Student: The target is a bacterial HMA (heavy-metal-associated) domain, and the binder is a nanobody.

Target: MTKVVLSVPAIDCEHCEHAVTTALHPLAGVQSVKVDIEAKLVHLEFDEGQLSLAKVKSVLAEEDYPVESVATFR

Starting nanobody: QVQLVESGGGLVQAGGSLRLSCAASGRTIDFYIMAWFRQAPGKEREFVAAVVGRSITVYADSVKGRFTISRDNAKNTVFLQMNSLKPEDTAVYYCAALPPLGDGDVSDGPAYWGQGTQVTVSS

The predicted pose of the binder on its target:
Amino acid sequence: MTKVVLSVPAIDCEHCEHAVTTALHPLAGVQSVKVDIEAKLVHLEFDEGQLSLAKVKSVLAEEDYPVESVATFR
Amino acid sequence: QVQLVESGGGLVQAGGSLRLSCAASGRTIDFYIMAWFRQAPGKEREFVAAVVGRSITVYADSVKGRFTISRDNAKNTVFLQMNSLKPEDTAVYYCAALPPLGDGDVSDGPAYWGQGTQVTVSS
């Protein structure tokens, strides 16, 4: 299981949190999504065999939540 | 410059519990990713757990559900509660302070390291 924390500066409220989780949860391979609104971070765990990080970034960017940086925990 | 001192290691029987502490000095740990790594003899150092920002915790699959990382910013201290310990958890455990969130694998980035504390789990 791939574990990442995404920096997403556009997150500033519960609507942003809902938009992010709604965009990511349906993607095949997503195991969990957690948003820290105050820190503007998204904790994502997913199966890299089914979902690429590039696709995650693309989905979020299309929703106006571009990812600034990605920390990977292996 | 951050200085990290681990404590709480020791010998415990399988199924037991230990609580590790990591006391930080020099700077507050508020802005660092605080993490635990471990290294068994003859093996590469591996990621165990991290706390990111205020509320995000990340665990290696091998310890998820058994270990809990937490931080107490007022005491400038990080903890690792280890329950249901197994012989394969035997290792030197290192506390690490990693730079603020950036791109890449956190285990490859610059870090401040403690000296390590030995955890030995007997069967």

Where do they meet?

Tutor: Mainly on the target's sheet, around Val5, Leu41, His43 and Phe73, and along the strand from Ser69 to Phe73. Numbering is sequential along each chain, not by an antibody scheme. All structures and binding effects here are computed, not measured.

Student: What happens with Arg54 to Gly, Ser55 to Gln and Val58 to Ile, in the binder's CDR2?

Tutor: The modelled interaction stays about the same, so the start remains the working design. Arg54's salt bridge to target Glu38 goes, Gln55 hydrogen-bonds through backbone to target Lys34 and Asp36, and Ile58 keeps valine's contacts with target Lys3, His43 and Phe73.

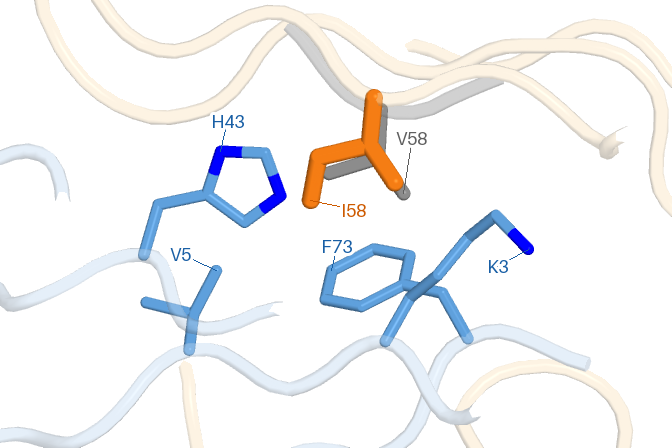
Val58 to Ile near target Lys3, His43 and Phe73, with old side chains gray, new ones orange and target residues blue. Here and below, any dashes link polar atoms that lie close in one sampled model; some don't hold up in repeat predictions, and the text doesn't count them.

Student: And Arg54 to Tyr with Gly104 to Asp, in CDR3?

Tutor: The modelled interaction gets far weaker, and no reliable pose emerges. Arg54 paired with target Glu38, while Gly104 made backbone hydrogen bonds to target Val70 and Thr72. A side chain may crowd that close backbone pairing.

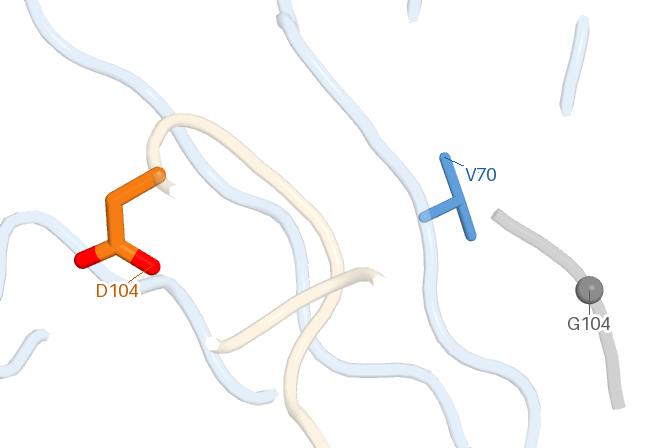
Gly104 to Asp beside target Val70, overlaid on the earlier pose.

Student: What about Ile56 to Val and Tyr59 to Ser in CDR2, plus Val106 to Phe in CDR3?

Tutor: These are expected to hurt badly, and the pose becomes uncertain. Ile56 lay against target Val5, Asp36, Leu41 and His43, Tyr59 grazed Lys3, and Val106 sat against Phe73 with a backbone bond to Thr72. Shrinking Ile56 or enlarging Val106 could spoil the fit.

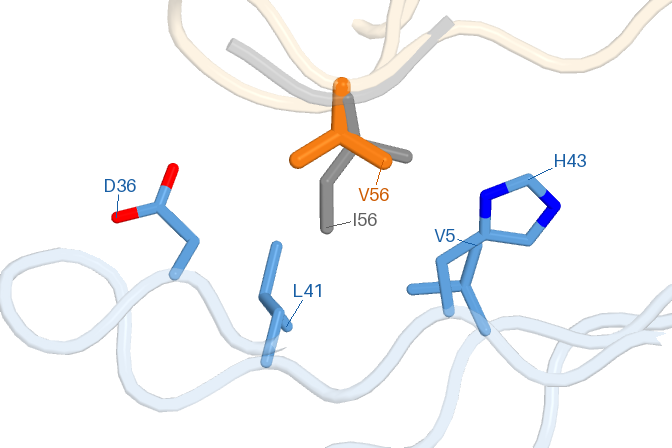
Ile56 to Val among target Val5, Asp36, Leu41 and His43, overlaid on the earlier pose.

Student: Leu101 to Ser and Asp103 to Leu, both in CDR3?

Tutor: The modelled interaction gets weaker. Leu101 covered target Val5, Ser7 and Ala71, whereas the small, polar serine only brushes Glu68 and Ser69. Leucine's side chain also cannot replace Asp103's hydrogen bond to the target's Val70 backbone.

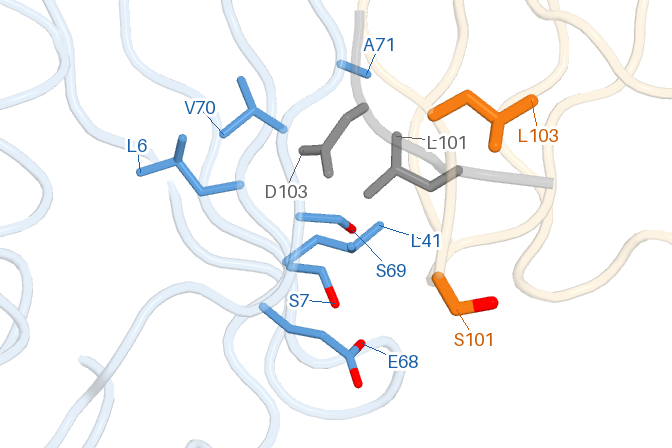
Leu101 to Ser and Asp103 to Leu near target Ser7, Ser69, Val70 and Ala71.

Student: How about Val52 to Ile in CDR2, with Val106 to Tyr?

Tutor: Expect these to hurt a great deal. Ile52 keeps target Phe73 but loses Val5. Tyr106 retains valine's contacts and adds target Ala71, so contacts alone hardly explain so large a drop.

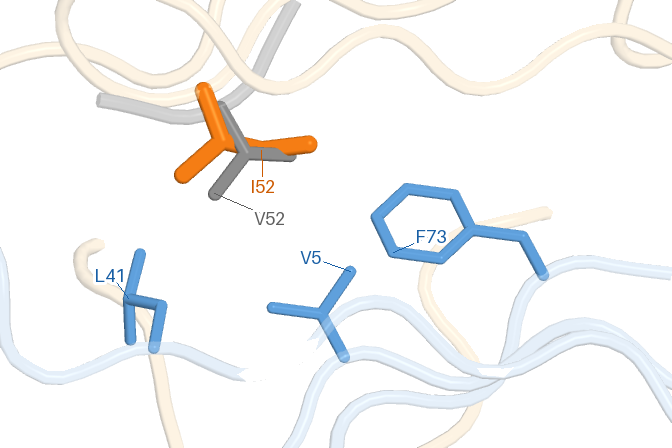
Val52 to Ile near target Val5, Leu41 and Phe73.

Student: Suppose Leu101 goes to Phe, Asp103 to Val and Val106 to Met?

Tutor: That makes the modelled interaction much weaker. Phe101 reaches further, onto target Leu41, Ser69 and Val70, but Val103 and Met106 lose steady contact, and Gly104's backbone bonds vanish. Extra hydrophobic contact apparently cannot compensate for unpairing the loop from the target's strand.

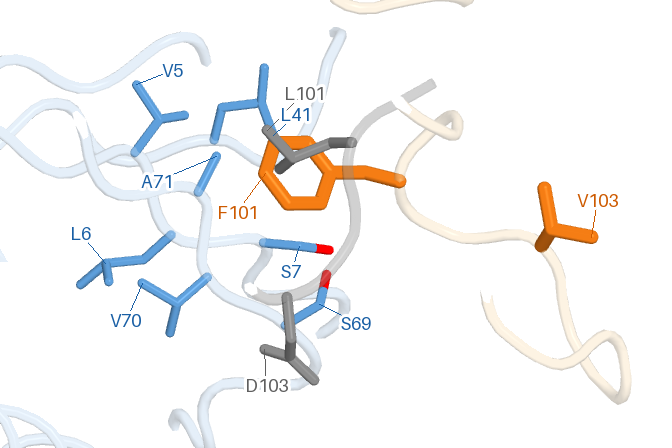
Leu101 to Phe and Asp103 to Val near target Val5, Leu41, Ser69 and Val70.

Student: Ser55 to Gly, with Gly102 to Arg in CDR3?

Tutor: This variant leaves the modelled interaction essentially unchanged and is not kept. Ser55's hydrogen bonds to target Lys34 and Asp36 disappear, suggesting they are dispensable. Arg102, like the glycine, only skims target Ser69 to Ala71.

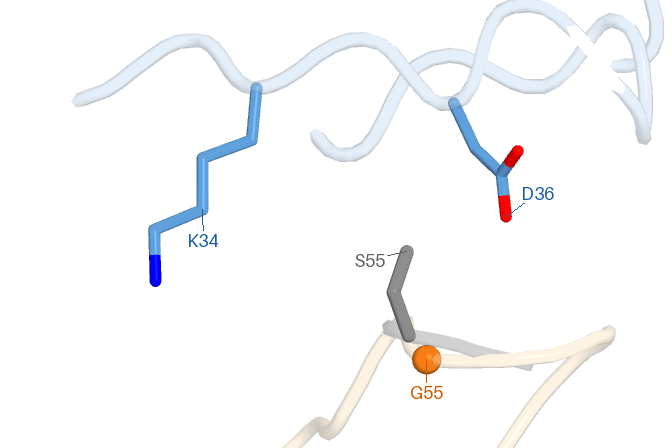
Ser55 to Gly beside target Lys34 and Asp36.

Student: What of Ala50 to Thr in CDR2, with Val106 to Leu?

Tutor: The pair is expected to hurt severely, leaving no dependable pose. Both original residues rested on target Phe73, so there may be little spare room around that ring.

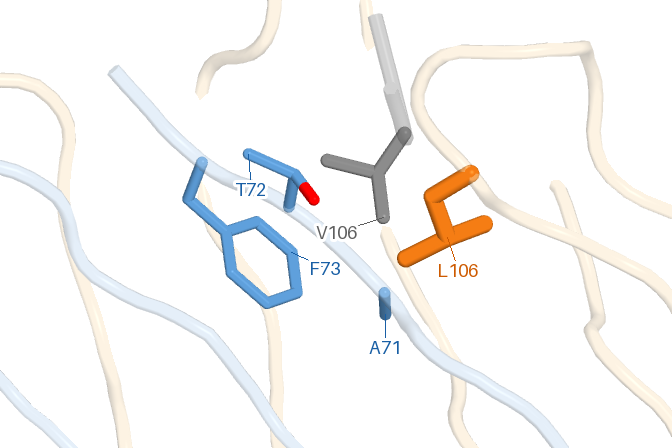
Val106 to Leu near target Ala71, Thr72 and Phe73.

Student: And Gly53 to Ala alone, in CDR2?

Tutor: The modelled interaction gets stronger, and this becomes the working design. Glycine had no steady contact, while alanine lightly touches target Asp36, Ala39 and Leu41. Its methyl group may fill a small gap or stiffen the loop.

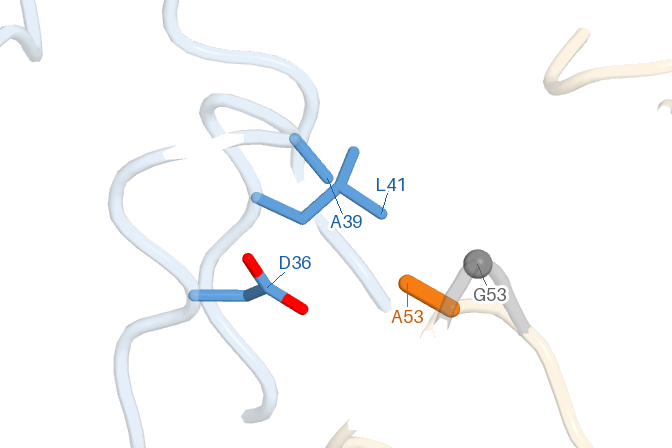
Gly53 to Ala near target Asp36, Ala39 and Leu41.

Student: What do Ser55 to Lys and neighbouring Thr57 to Leu do?

Tutor: They are expected to hurt. Lys55 leans on target Asp36 without serine's hydrogen bonds, and position 57 still only grazes target His43. Since Gly55 lost those bonds harmlessly, the cause may instead be lysine's charge near target Lys34, or the leucine.

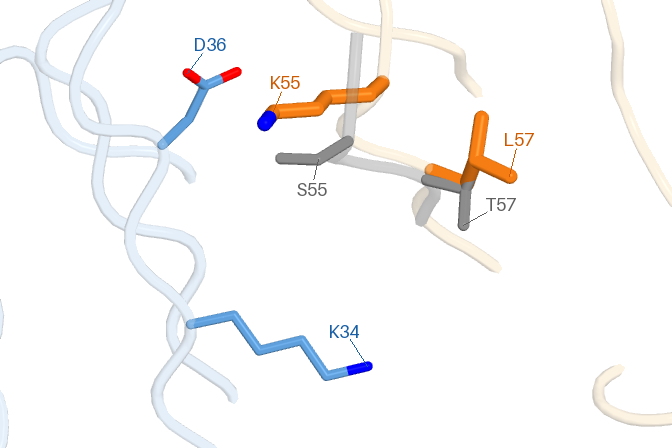
Ser55 to Lys and Thr57 to Leu, with target Lys34 and Asp36.

Student: Arg54 to Ser, together with Gly102 to Arg and Pro110 to Ala in CDR3?

Tutor: Together they are expected to help, and all three join the working design. Position 54 trades its salt bridge with target Glu38 for a hydrogen bond to Asp36. Arg102 still skims the strand, and position 110 has no steady contact either way. No single substitution can be credited.

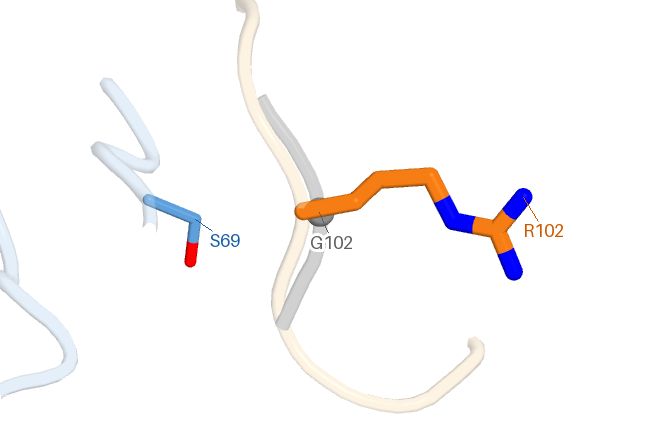
Gly102 to Arg beside target Ser69.

Student: Then Arg102 to Asp with Gly104 to Tyr?

Tutor: The modelled interaction gets far weaker. Position 102 keeps its faint contacts, but Tyr104 loses glycine's backbone bonds to target Val70 and Thr72. As with aspartate, a side chain seems not to fit there.

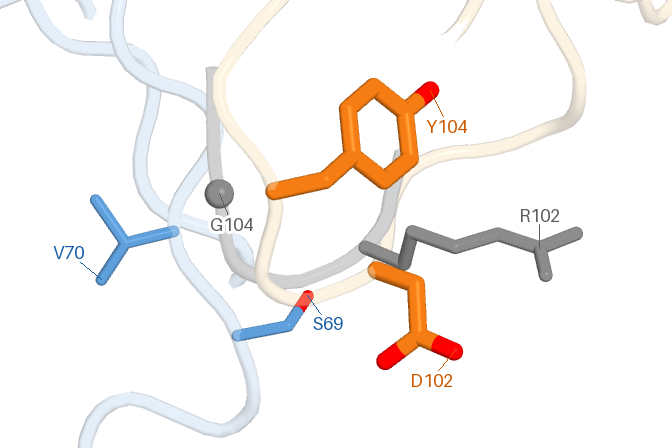
Gly104 to Tyr and Arg102 to Asp near target Ser69 and Val70.

Student: How do Ser54 to Asn, Leu101 to Ser and CDR3's Asp105 to Thr fare?

Tutor: They are expected to hurt greatly, and no trustworthy pose remains. Ser54 bonded to target Asp36, Leu101 covered Val5, Leu41 and Ala71, and Asp105 formed a salt bridge with Arg74. Losing both hydrophobic cover and a charge pair is a plausible cause.

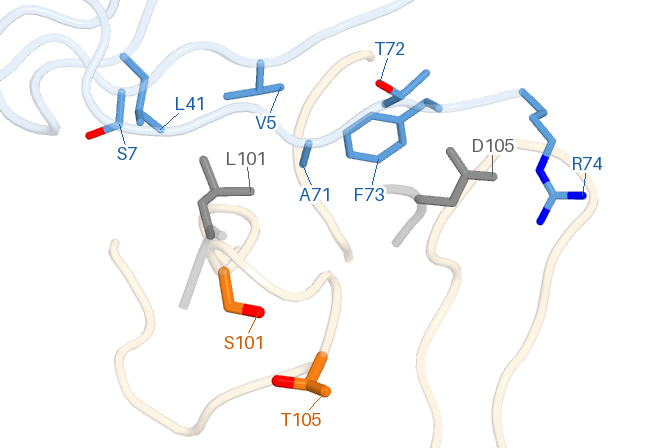
Leu101 to Ser and Asp105 to Thr near target Val5, Leu41, Ala71 and Arg74.

Student: Ile29 to Val in CDR1, with Pro100 to Glu in CDR3?

Tutor: With these the modelled interaction gets stronger, and both enter the working design. Neither position steadily touches the target before or after, though Leu101 shifts from target Leu41 to Ser69. The effect may be indirect, through loop shape.

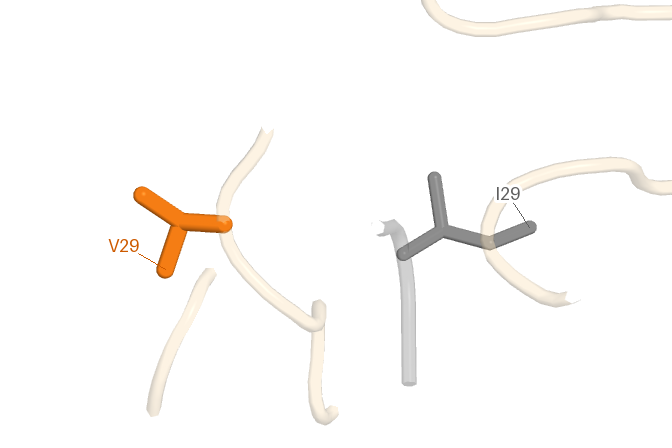
Ile29 to Val, with the old binder overlaid on the new pose and no target residue close enough to draw.

Student: What about Val52 to Thr, Arg102 to Ile and Gly104 to Asp?

Tutor: A far weaker modelled interaction results, with no clear pose. Val52 sat against target Val5 and Phe73, nonpolar partners that may suit a hydroxyl poorly. Arg102 had little contact to lose, while Asp104 may again disturb the backbone pairing.

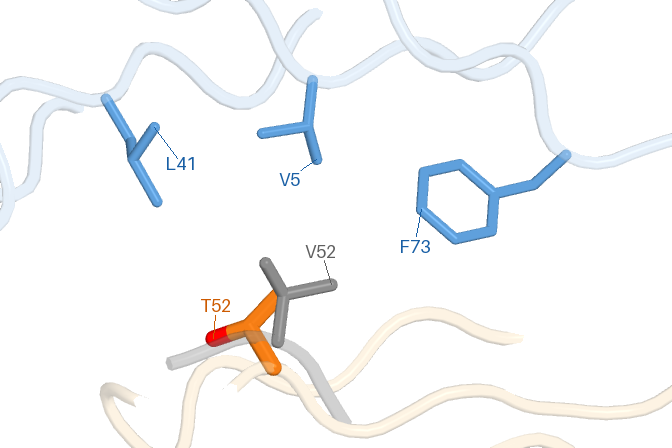
Val52 to Thr near target Val5, Leu41 and Phe73, overlaid on the earlier pose.

Student: And Ile56 to Leu with Val106 to Met?

Tutor: These are expected to hurt considerably. Leu56 keeps target Leu41 and His43 but loses Asp36, and Met106 retains valine's contacts with Thr72 and Phe73. That small change explains little, though the shape of the original beta-branched side chains may matter.

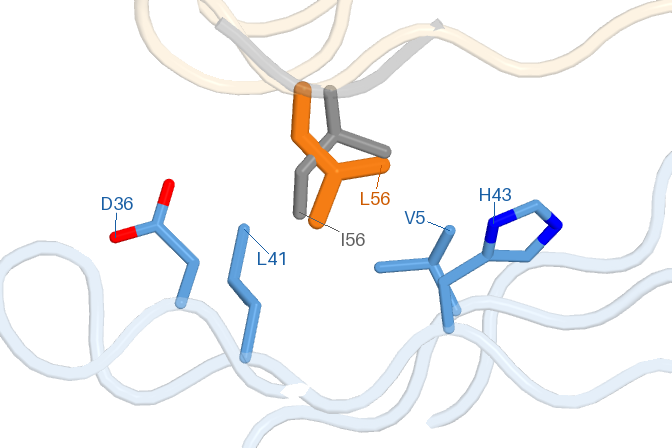
Ile56 to Leu among target Val5, Asp36, Leu41 and His43.

Student: Which design comes out best?

Tutor: The one carrying Val29, Ala53, Ser54, Glu100, Arg102 and Ala110. Its modelled interaction is far stronger than the start's, and its interface is confidently predicted.

Final nanobody: QVQLVESGGGLVQAGGSLRLSCAASGRTVDFYIMAWFRQAPGKEREFVAAVVASSITVYADSVKGRFTISRDNAKNTVFLQMNSLKPEDTAVYYCAALPELRDGDVSDGAAYWGQGTQVTVSS

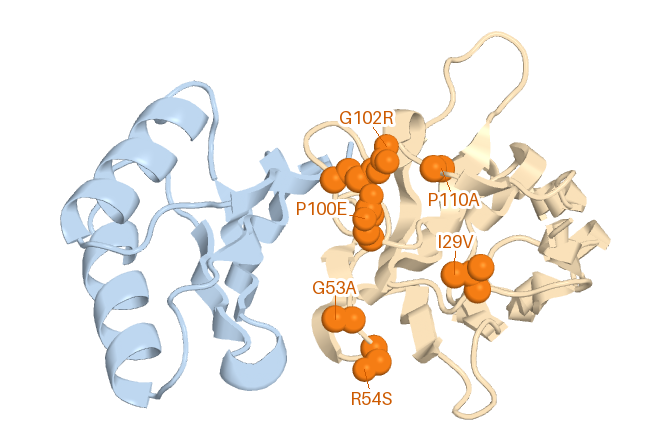
The final complex, target pale blue and binder pale orange, with side chains that differ from the start as orange spheres.

Student: So what does this target want from a binder?

Tutor: The predictions favor compact hydrophobic side chains around target Phe73, namely the binder's Ala50, Val52, Val58 and Val106, alongside framework Phe47. They favor Ile56 against target Leu41 and His43, and Leu101 over Val5 and Ala71. Along the target's strand, Gly104 and Val106 supply backbone hydrogen bonds, and Asp103 bonds to Val70. At the edges, the binder's Asp61, Lys64 and Asp105 meet the opposite charges of target Lys3, Glu45 and Arg74.

The predicted gains come from the interface's margins, including alanine at 53. The predictions argue against any side chain at 104, anything larger than valine at 106, and serine at 101, although those substitutions always came with others, so their individual costs are inferred.